Researcher: This site on an Hpt domain-containing protein from Bradyrhizobium mixes charged and nonpolar side chains along helices, so a binder has to cover greasy surface without stranding charges away from water. Our binder is a nanobody, and numbering is sequential along each chain.

The target sequence: MFEATFATAPNALETDPTREPEPLREPEQLREPGAFDVLVREIGEDGAGEVRAVFWSETCARLELFGALALGEHRARIGREAHSLKSAARTFGYLRLASLAQQLERTVNALGEPEYCDLLARMDAAFTAARAQDPQR

The starting nanobody: EVQLVESGGGLVQPGGSLTLSCAASGFTVSDNNLAWYRQAPGKKRELVAAIPGPTLIFYMDSVKGRFTISRDNAKNSVYLQMNSLRAEDTAVYYCARLVRISGGPPSWGQGTLVTVSS

Predicted structure:
Amino acid sequence: MFEATFATAPNALETDPTREPEPLREPEQLREPGAFDVLVREIGEDGAGEVRAVFWSETCARLELFGALALGEHRARIGREAHSLKSAARTFGYLRLASLAQQLERTVNALGEPEYCDLLARMDAAFTAARAQDPQR
Amino acid sequence: EVQLVESGGGLVQPGGSLTLSCAASGFTVSDNNLAWYRQAPGKKRELVAAIPGPTLIFYMDSVKGRFTISRDNAKNSVYLQMNSLRAEDTAVYYCARLVRISGGPPSWGQGTLVTVSS
């Protein structure tokens, strides 16, 4: 699985304390609890609510598009949409969704269909759960 | 109850044009990701175009520049304008409401046949 040697230049097995941490695989934190409050402070409650509603709507549409795209024919488009989703999810503190979107972006060129479907299901669940915790009216 | 009713298919010569319509009921098109699929004889159903929110429009490569998806929220309808039609566009065209993978399969219409032949 990860037994392949991924060397930095001289030694694959050496721990390098200056190496950036590997991304969390799972479980990641679902969301950042204060992320919306930061946005409210920056642009007001009405403005924050509007941009969050756009984020919710676009995320739903993006997840639906992922499910509709045949992986073998659309890897480049899926990668671009995953990149966009990762960035948007980070902005709104949807941390697990962002991590899964990053994983999709990183693996899309080699990913098999069963793994793609599993990843989409996890992304859908992470978005649903994070939104349920996010205050709304 | 969700319903999607396609219309506008027919026989057309290569280079010709058709407009497909999809009338939706049981939900509002403005709040949903709508798509057109097609299925040619002996082939898998494939996504042709999707019109989600304002920034996420999809076209398959072979139709880009020739087909345009649009919606009319007042008529609760979605359209596919098809120009410069080719023989390989011959298929049954389906309107679909896309759902996230957790919501099960898409909702489909009955389909409308487009035949491009001289």

Modeller: All the structures and binding effects here come from computation, not measurement. The starting nanobody has no reliable pose, so its contacts are unknown.

Researcher: If you tried G53E in the binder's CDR2, what would you anticipate?

Modeller: A decline in predicted binding. The pose stays uncertain, so no contact explains it.

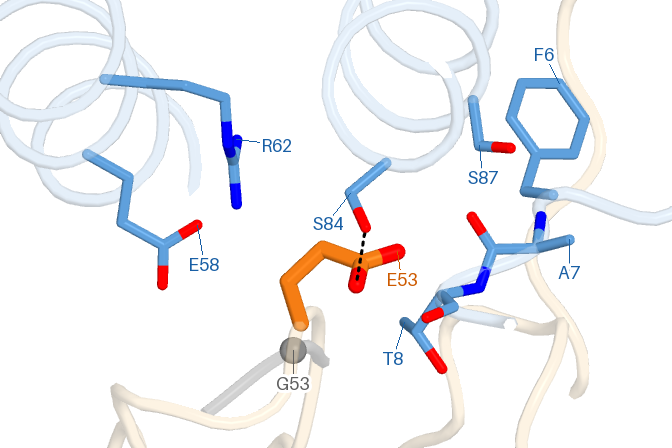
G53E, old residue gray and new orange, with target residues including Glu58 and Arg62 in blue. The close-ups each come from a single predicted structure, whose polar contacts are dashed; only those that persist from model to model count as bonds in the text.

Researcher: Suppose T55R+L56N goes into the same loop. What happens?

Modeller: Binding is expected to weaken. Again there is no dependable pose, and neither mutation can be singled out.

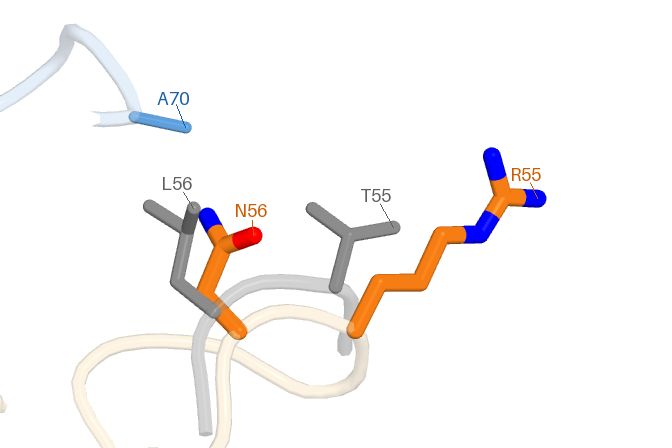
T55R+L56N with target Ala70.

Researcher: Is R100L, in CDR3, a downgrade?

Modeller: Yes, a predicted downgrade, with no settled structure to say why.

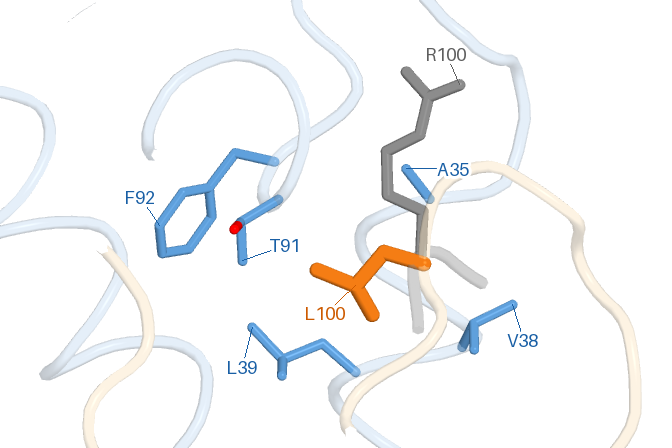
R100L with target Val38, Leu39 and Phe92.

Researcher: Imagine changing only N33S+G53S, in CDR1 and CDR2. How does affinity compare?

Modeller: It is predicted to be far higher, and this becomes the parent sequence. A defined pose appears: binder Ser33 rests against target Glu64 and hydrogen-bonds to it, while Ser53 hydrogen-bonds to target Glu58. Small hydroxyl donors plausibly suit these carboxylates, though the credit belongs to the pair.

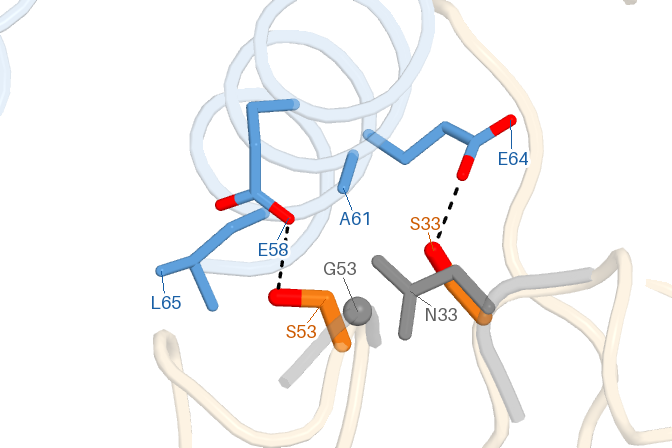
N33S+G53S with target Glu58 and Glu64.

Researcher: Ser53 bonds to target Glu58, and CDR3's Ile101 lies against target Cys117, Leu120 and Ala121. Which way does binding move with S53E+I101R?

Modeller: Sharply downward in the prediction, with no reliable pose. Glutamate may repel Glu58, and arginine may suit the nonpolar patch poorly, but this step cannot separate them.

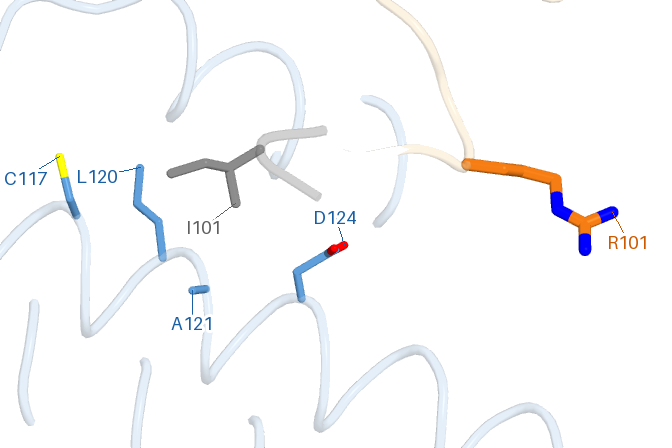
I101R with target Cys117, Leu120 and Ala121.

Researcher: Ser33 bonds to target Glu64, and CDR3's Ser102 to target Asp124. Any benefit from S33W+S102E?

Modeller: None. It is a large predicted liability, and the pose becomes uncertain. Tryptophan could crowd Glu64, glutamate could repel Asp124, or both.

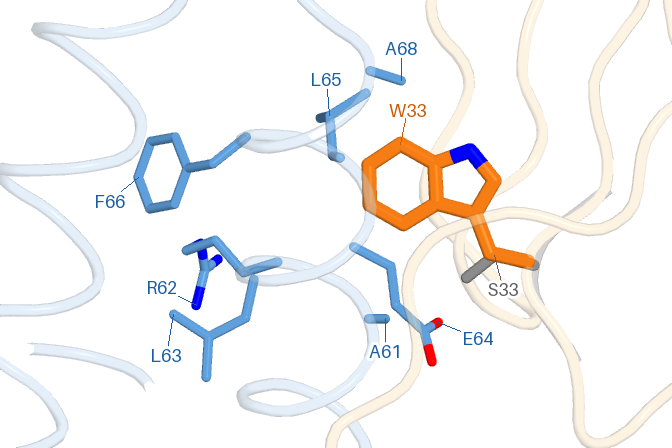
S33W with target Ala61, Glu64 and Leu65.

Researcher: Val99 in CDR3 only grazes target Glu64. What would you anticipate from V99R?

Modeller: A decline in modelled binding. Arginine also just brushes Glu64, forming no salt bridge, and binder Arg100 loses contact with target Leu63. The longer side chain may disturb its neighbour.

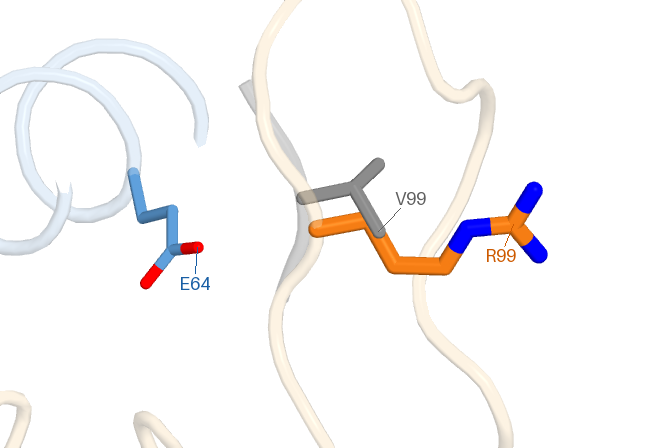
V99R with target Glu64.

Researcher: Arg100 lies against target Leu63, Glu64, Asp124 and Phe127, with a salt bridge to Asp124 and a hydrogen bond to Thr128. Suppose we introduce R100K?

Modeller: Predicted binding weakens greatly, and no clear pose remains. Lysine keeps the charge, so arginine's reach and its flat, hydrogen-bonding guanidinium group probably matter.

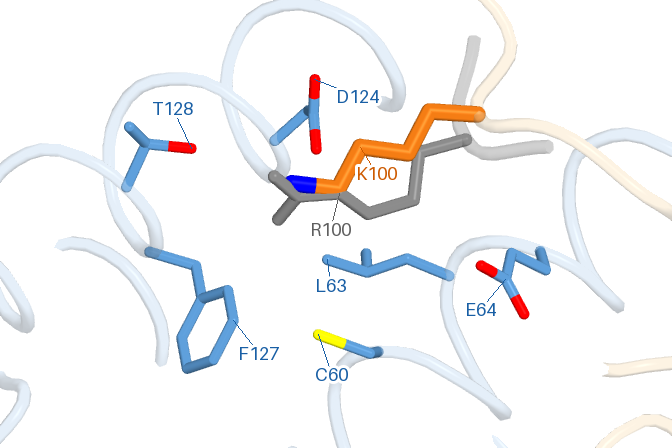
R100K with target Asp124, Phe127 and Thr128.

Researcher: Phe58 in CDR2 sits against target Leu69 and His74. Is F58Y a downgrade?

Modeller: Yes, a large one by prediction, leaving the pose in doubt. The added hydroxyl may lack room or a polar partner there.

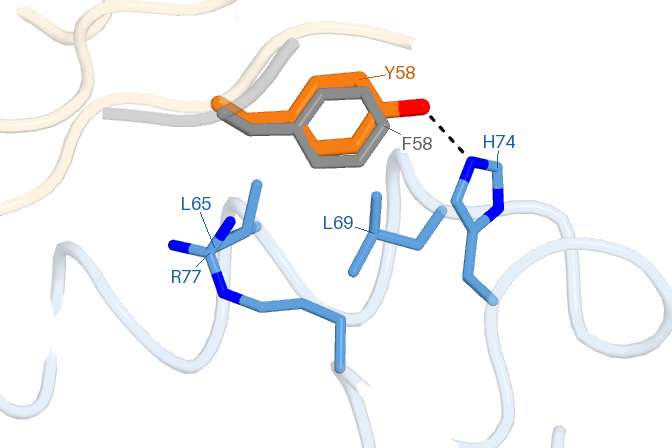
F58Y with target Leu69, His74 and Arg77.

Researcher: Leu98 in CDR3 covers target Ala68. How does affinity compare with L98F alone?

Modeller: It is computed to be far lower, without a trustworthy pose. An alanine lets the helix come close, perhaps too close for a rigid ring.

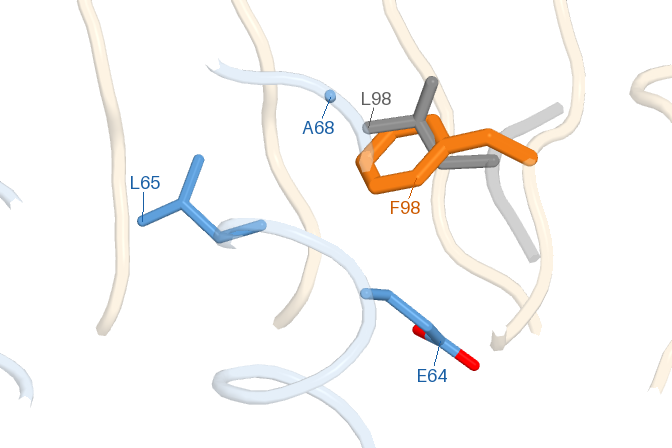
L98F with target Leu65 and Ala68.

Researcher: Binder Leu56 contacts target Ala61 and Arg62, and makes a backbone hydrogen bond to target Arg77. Val99 skims target Glu64. Where does L56F+V99I take binding?

Modeller: Far downward, as modelled, and the pose is unresolved. Both mutations add bulk, so crowding is plausible at either position.

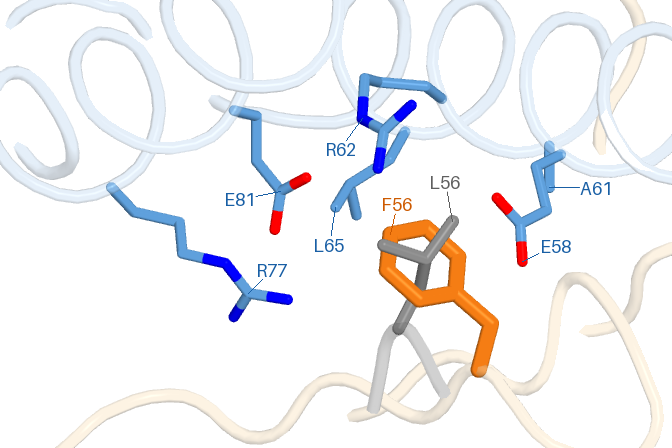
L56F with target Ala61, Arg62 and Arg77.

Researcher: Ser33 has its bond to target Glu64, while CDR3's Pro105 has no lasting contact. Any benefit from S33A+P105E?

Modeller: None. Predicted binding is much worse, with no firm pose. Alanine lacks the bonding hydroxyl, but replacing proline could also loosen the loop, and glutamate adds charge against an acidic site.

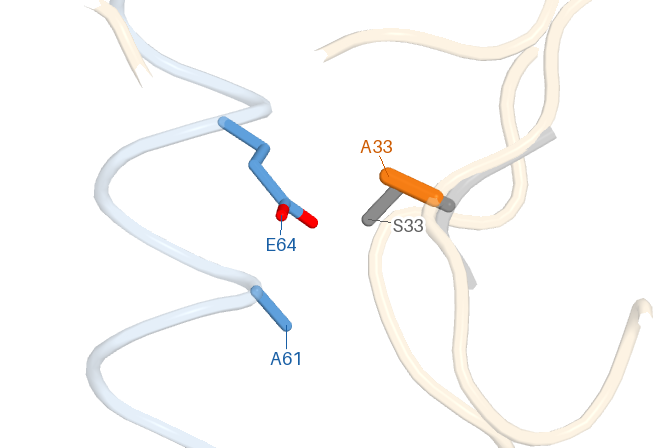
S33A with target Ala61 and Glu64.

Researcher: Asp31 in CDR1 makes no consistent contact with the target. What would you anticipate from D31T?

Modeller: An improvement in predicted binding, and the parent sequence now carries it alongside both serines. Thr31 has no consistent partner either, so direct contacts don't explain the gain. Removing a negative charge may ease the approach to an acidic surface.

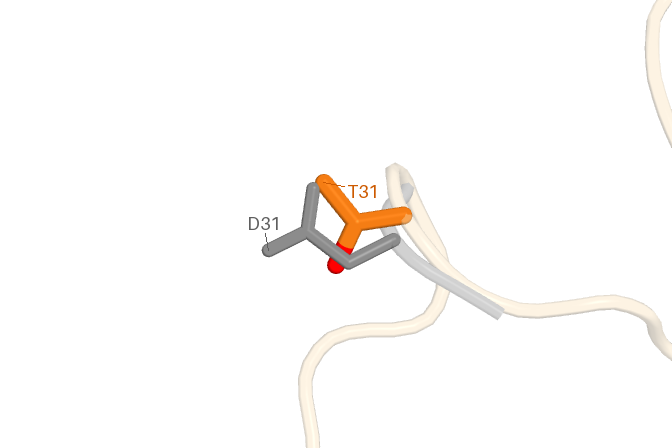
D31T, with no target residue close enough to draw.

Researcher: Binder Thr55 hydrogen-bonds to target Glu58. Suppose T55D is introduced?

Modeller: Binding is expected to weaken. Aspartate puts a negative charge beside Glu58, probably trading a hydrogen bond for repulsion. Binder Arg100 also loses its contact with target Phe127, and Ile101 its contact with target Asp124.

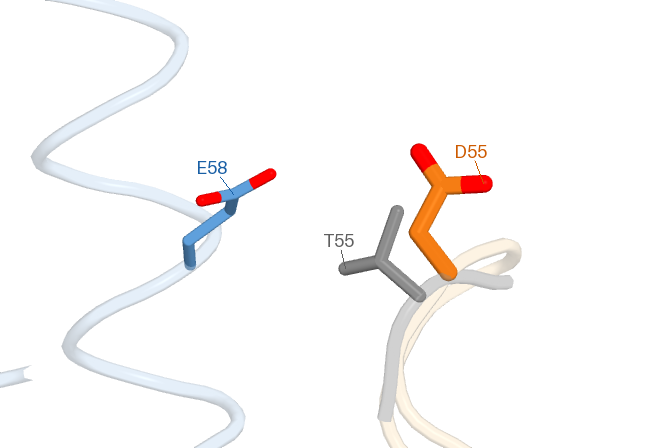
T55D with target Glu58.

Researcher: Ser102 hydrogen-bonds to target Asp124. Should S102T count as a downgrade?

Modeller: No, the prediction is essentially a lateral move, and the parent sequence keeps serine. Threonine retains the bond and adds packing against target Ala121 and Asp124, but the same Arg100 and Ile101 contacts disappear as in the previous step. Gains and losses may cancel.

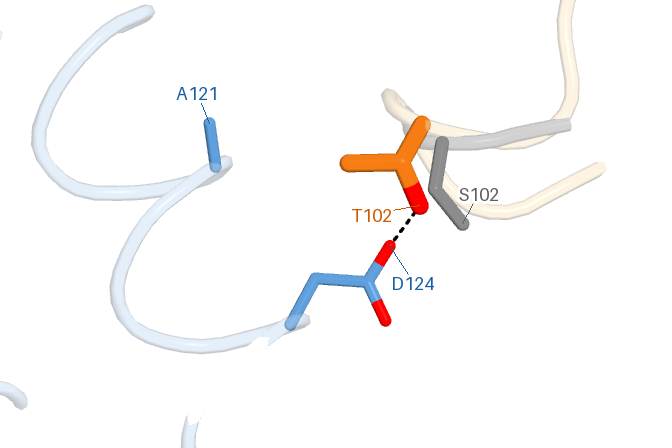
S102T with target Ala121 and Asp124.

Researcher: Leu56 still meets target Ala61, Arg62 and Arg77, and Phe58 now touches target Arg77 as well as Leu69 and His74. How does a version with L56E+F58Q compare?

Modeller: Its modelled affinity is far lower, and it has no convincing pose. Swapping both hydrophobic side chains for polar ones probably strips away CDR2's packing, though their shares are unknown.

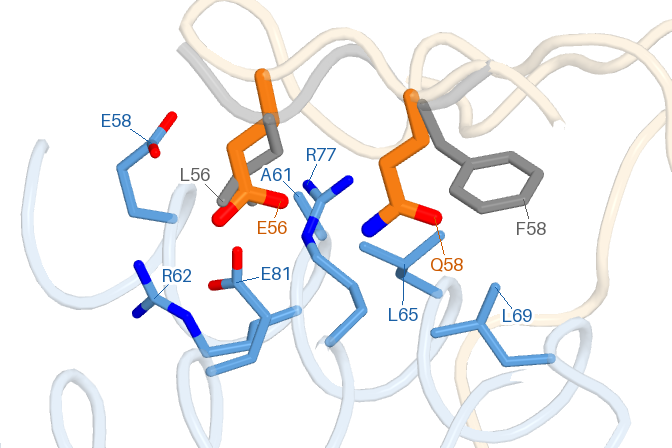
L56E+F58Q with target Ala61, Arg62, Leu69 and Arg77.

Researcher: Pro52 in CDR2 nestles against target Ala61 and Leu65. Which direction does binding move with P52V?

Modeller: Steeply downward in the prediction, with the pose undefined. Valine is also nonpolar, which suggests that proline's ring shape or backbone restraint is what counts.

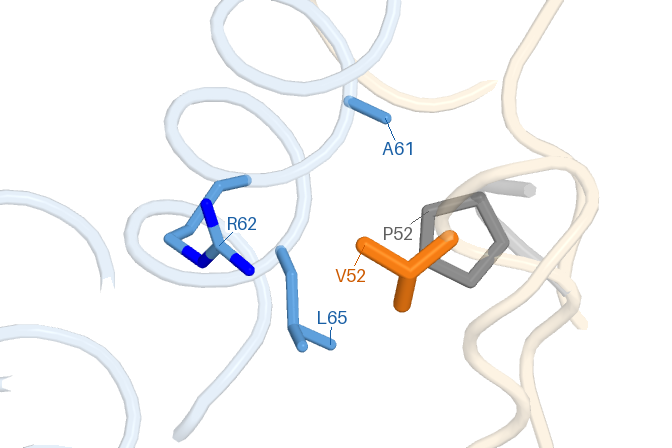
P52V with target Ala61 and Leu65.

Researcher: In the parent sequence, Arg100 keeps its earlier partners and also reaches target Cys60. Any benefit from R100P?

Modeller: None. It is a severe predicted liability. Proline touches only target Glu64 and Asp124, without the salt bridge or the bond to Thr128. The pose shifts, binder Ile57 loses its backbone bond to target Arg77, and Ile101 leaves target Asp124. As leucine and lysine also fare worse, the position seems to need arginine itself.

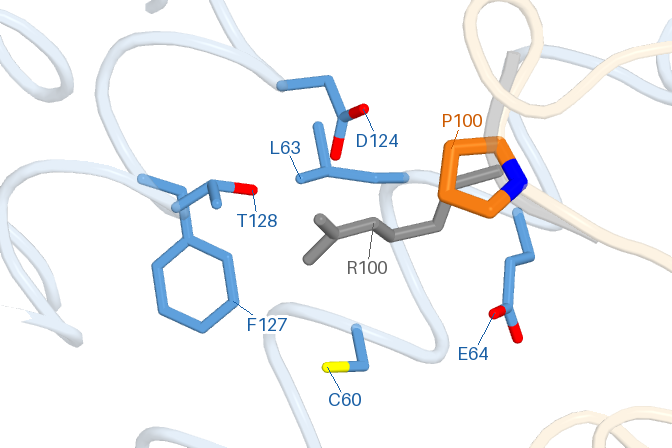
R100P with target Glu64, Asp124 and Thr128.

Researcher: Which variant ranks highest overall?

Modeller: The one with D31T+N33S+G53S. It is predicted to bind far better than the start, with moderate confidence in its interface.

Its sequence: EVQLVESGGGLVQPGGSLTLSCAASGFTVSTNSLAWYRQAPGKKRELVAAIPSPTLIFYMDSVKGRFTISRDNAKNSVYLQMNSLRAEDTAVYYCARLVRISGGPPSWGQGTLVTVSS

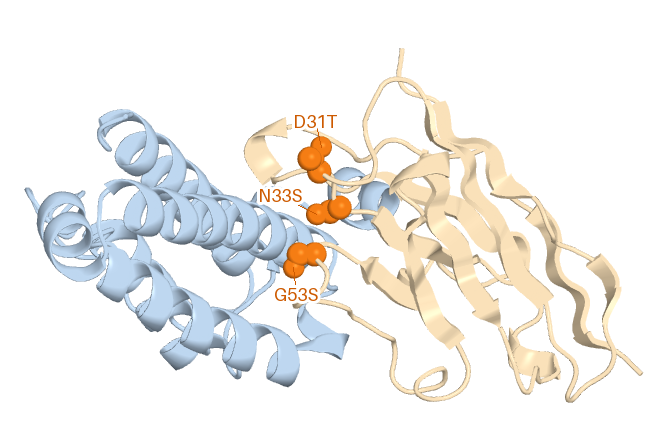
The whole complex, target pale blue and binder pale orange, with the D31T+N33S+G53S side chains as orange spheres.

Researcher: So what does this target want from a binder?

Modeller: The predictions favor small hydroxyl side chains facing its acids: Ser33 at target Glu64, Ser53 and Thr55 at target Glu58, and serine or threonine at position 102 beside target Asp124. They also favor Arg100, which combines packing, a salt bridge and a hydrogen bond.

Close nonpolar fit comes from binder Pro52, Phe58 and Leu98, each supported by a single mutation, and from Leu56 and Ile101, which change only in pairs. Binder Tyr37, Pro106 and Trp108 meet target Phe2, and Leu47 meets target Ala68, though no step probes them.

The predictions argue against placing acidic residues near the target's carboxylates, enlarging the closely fitted side chains or making them polar, and assuming that a similar residue will do: lysine for Arg100 and tyrosine for Phe58 both carry a large predicted cost.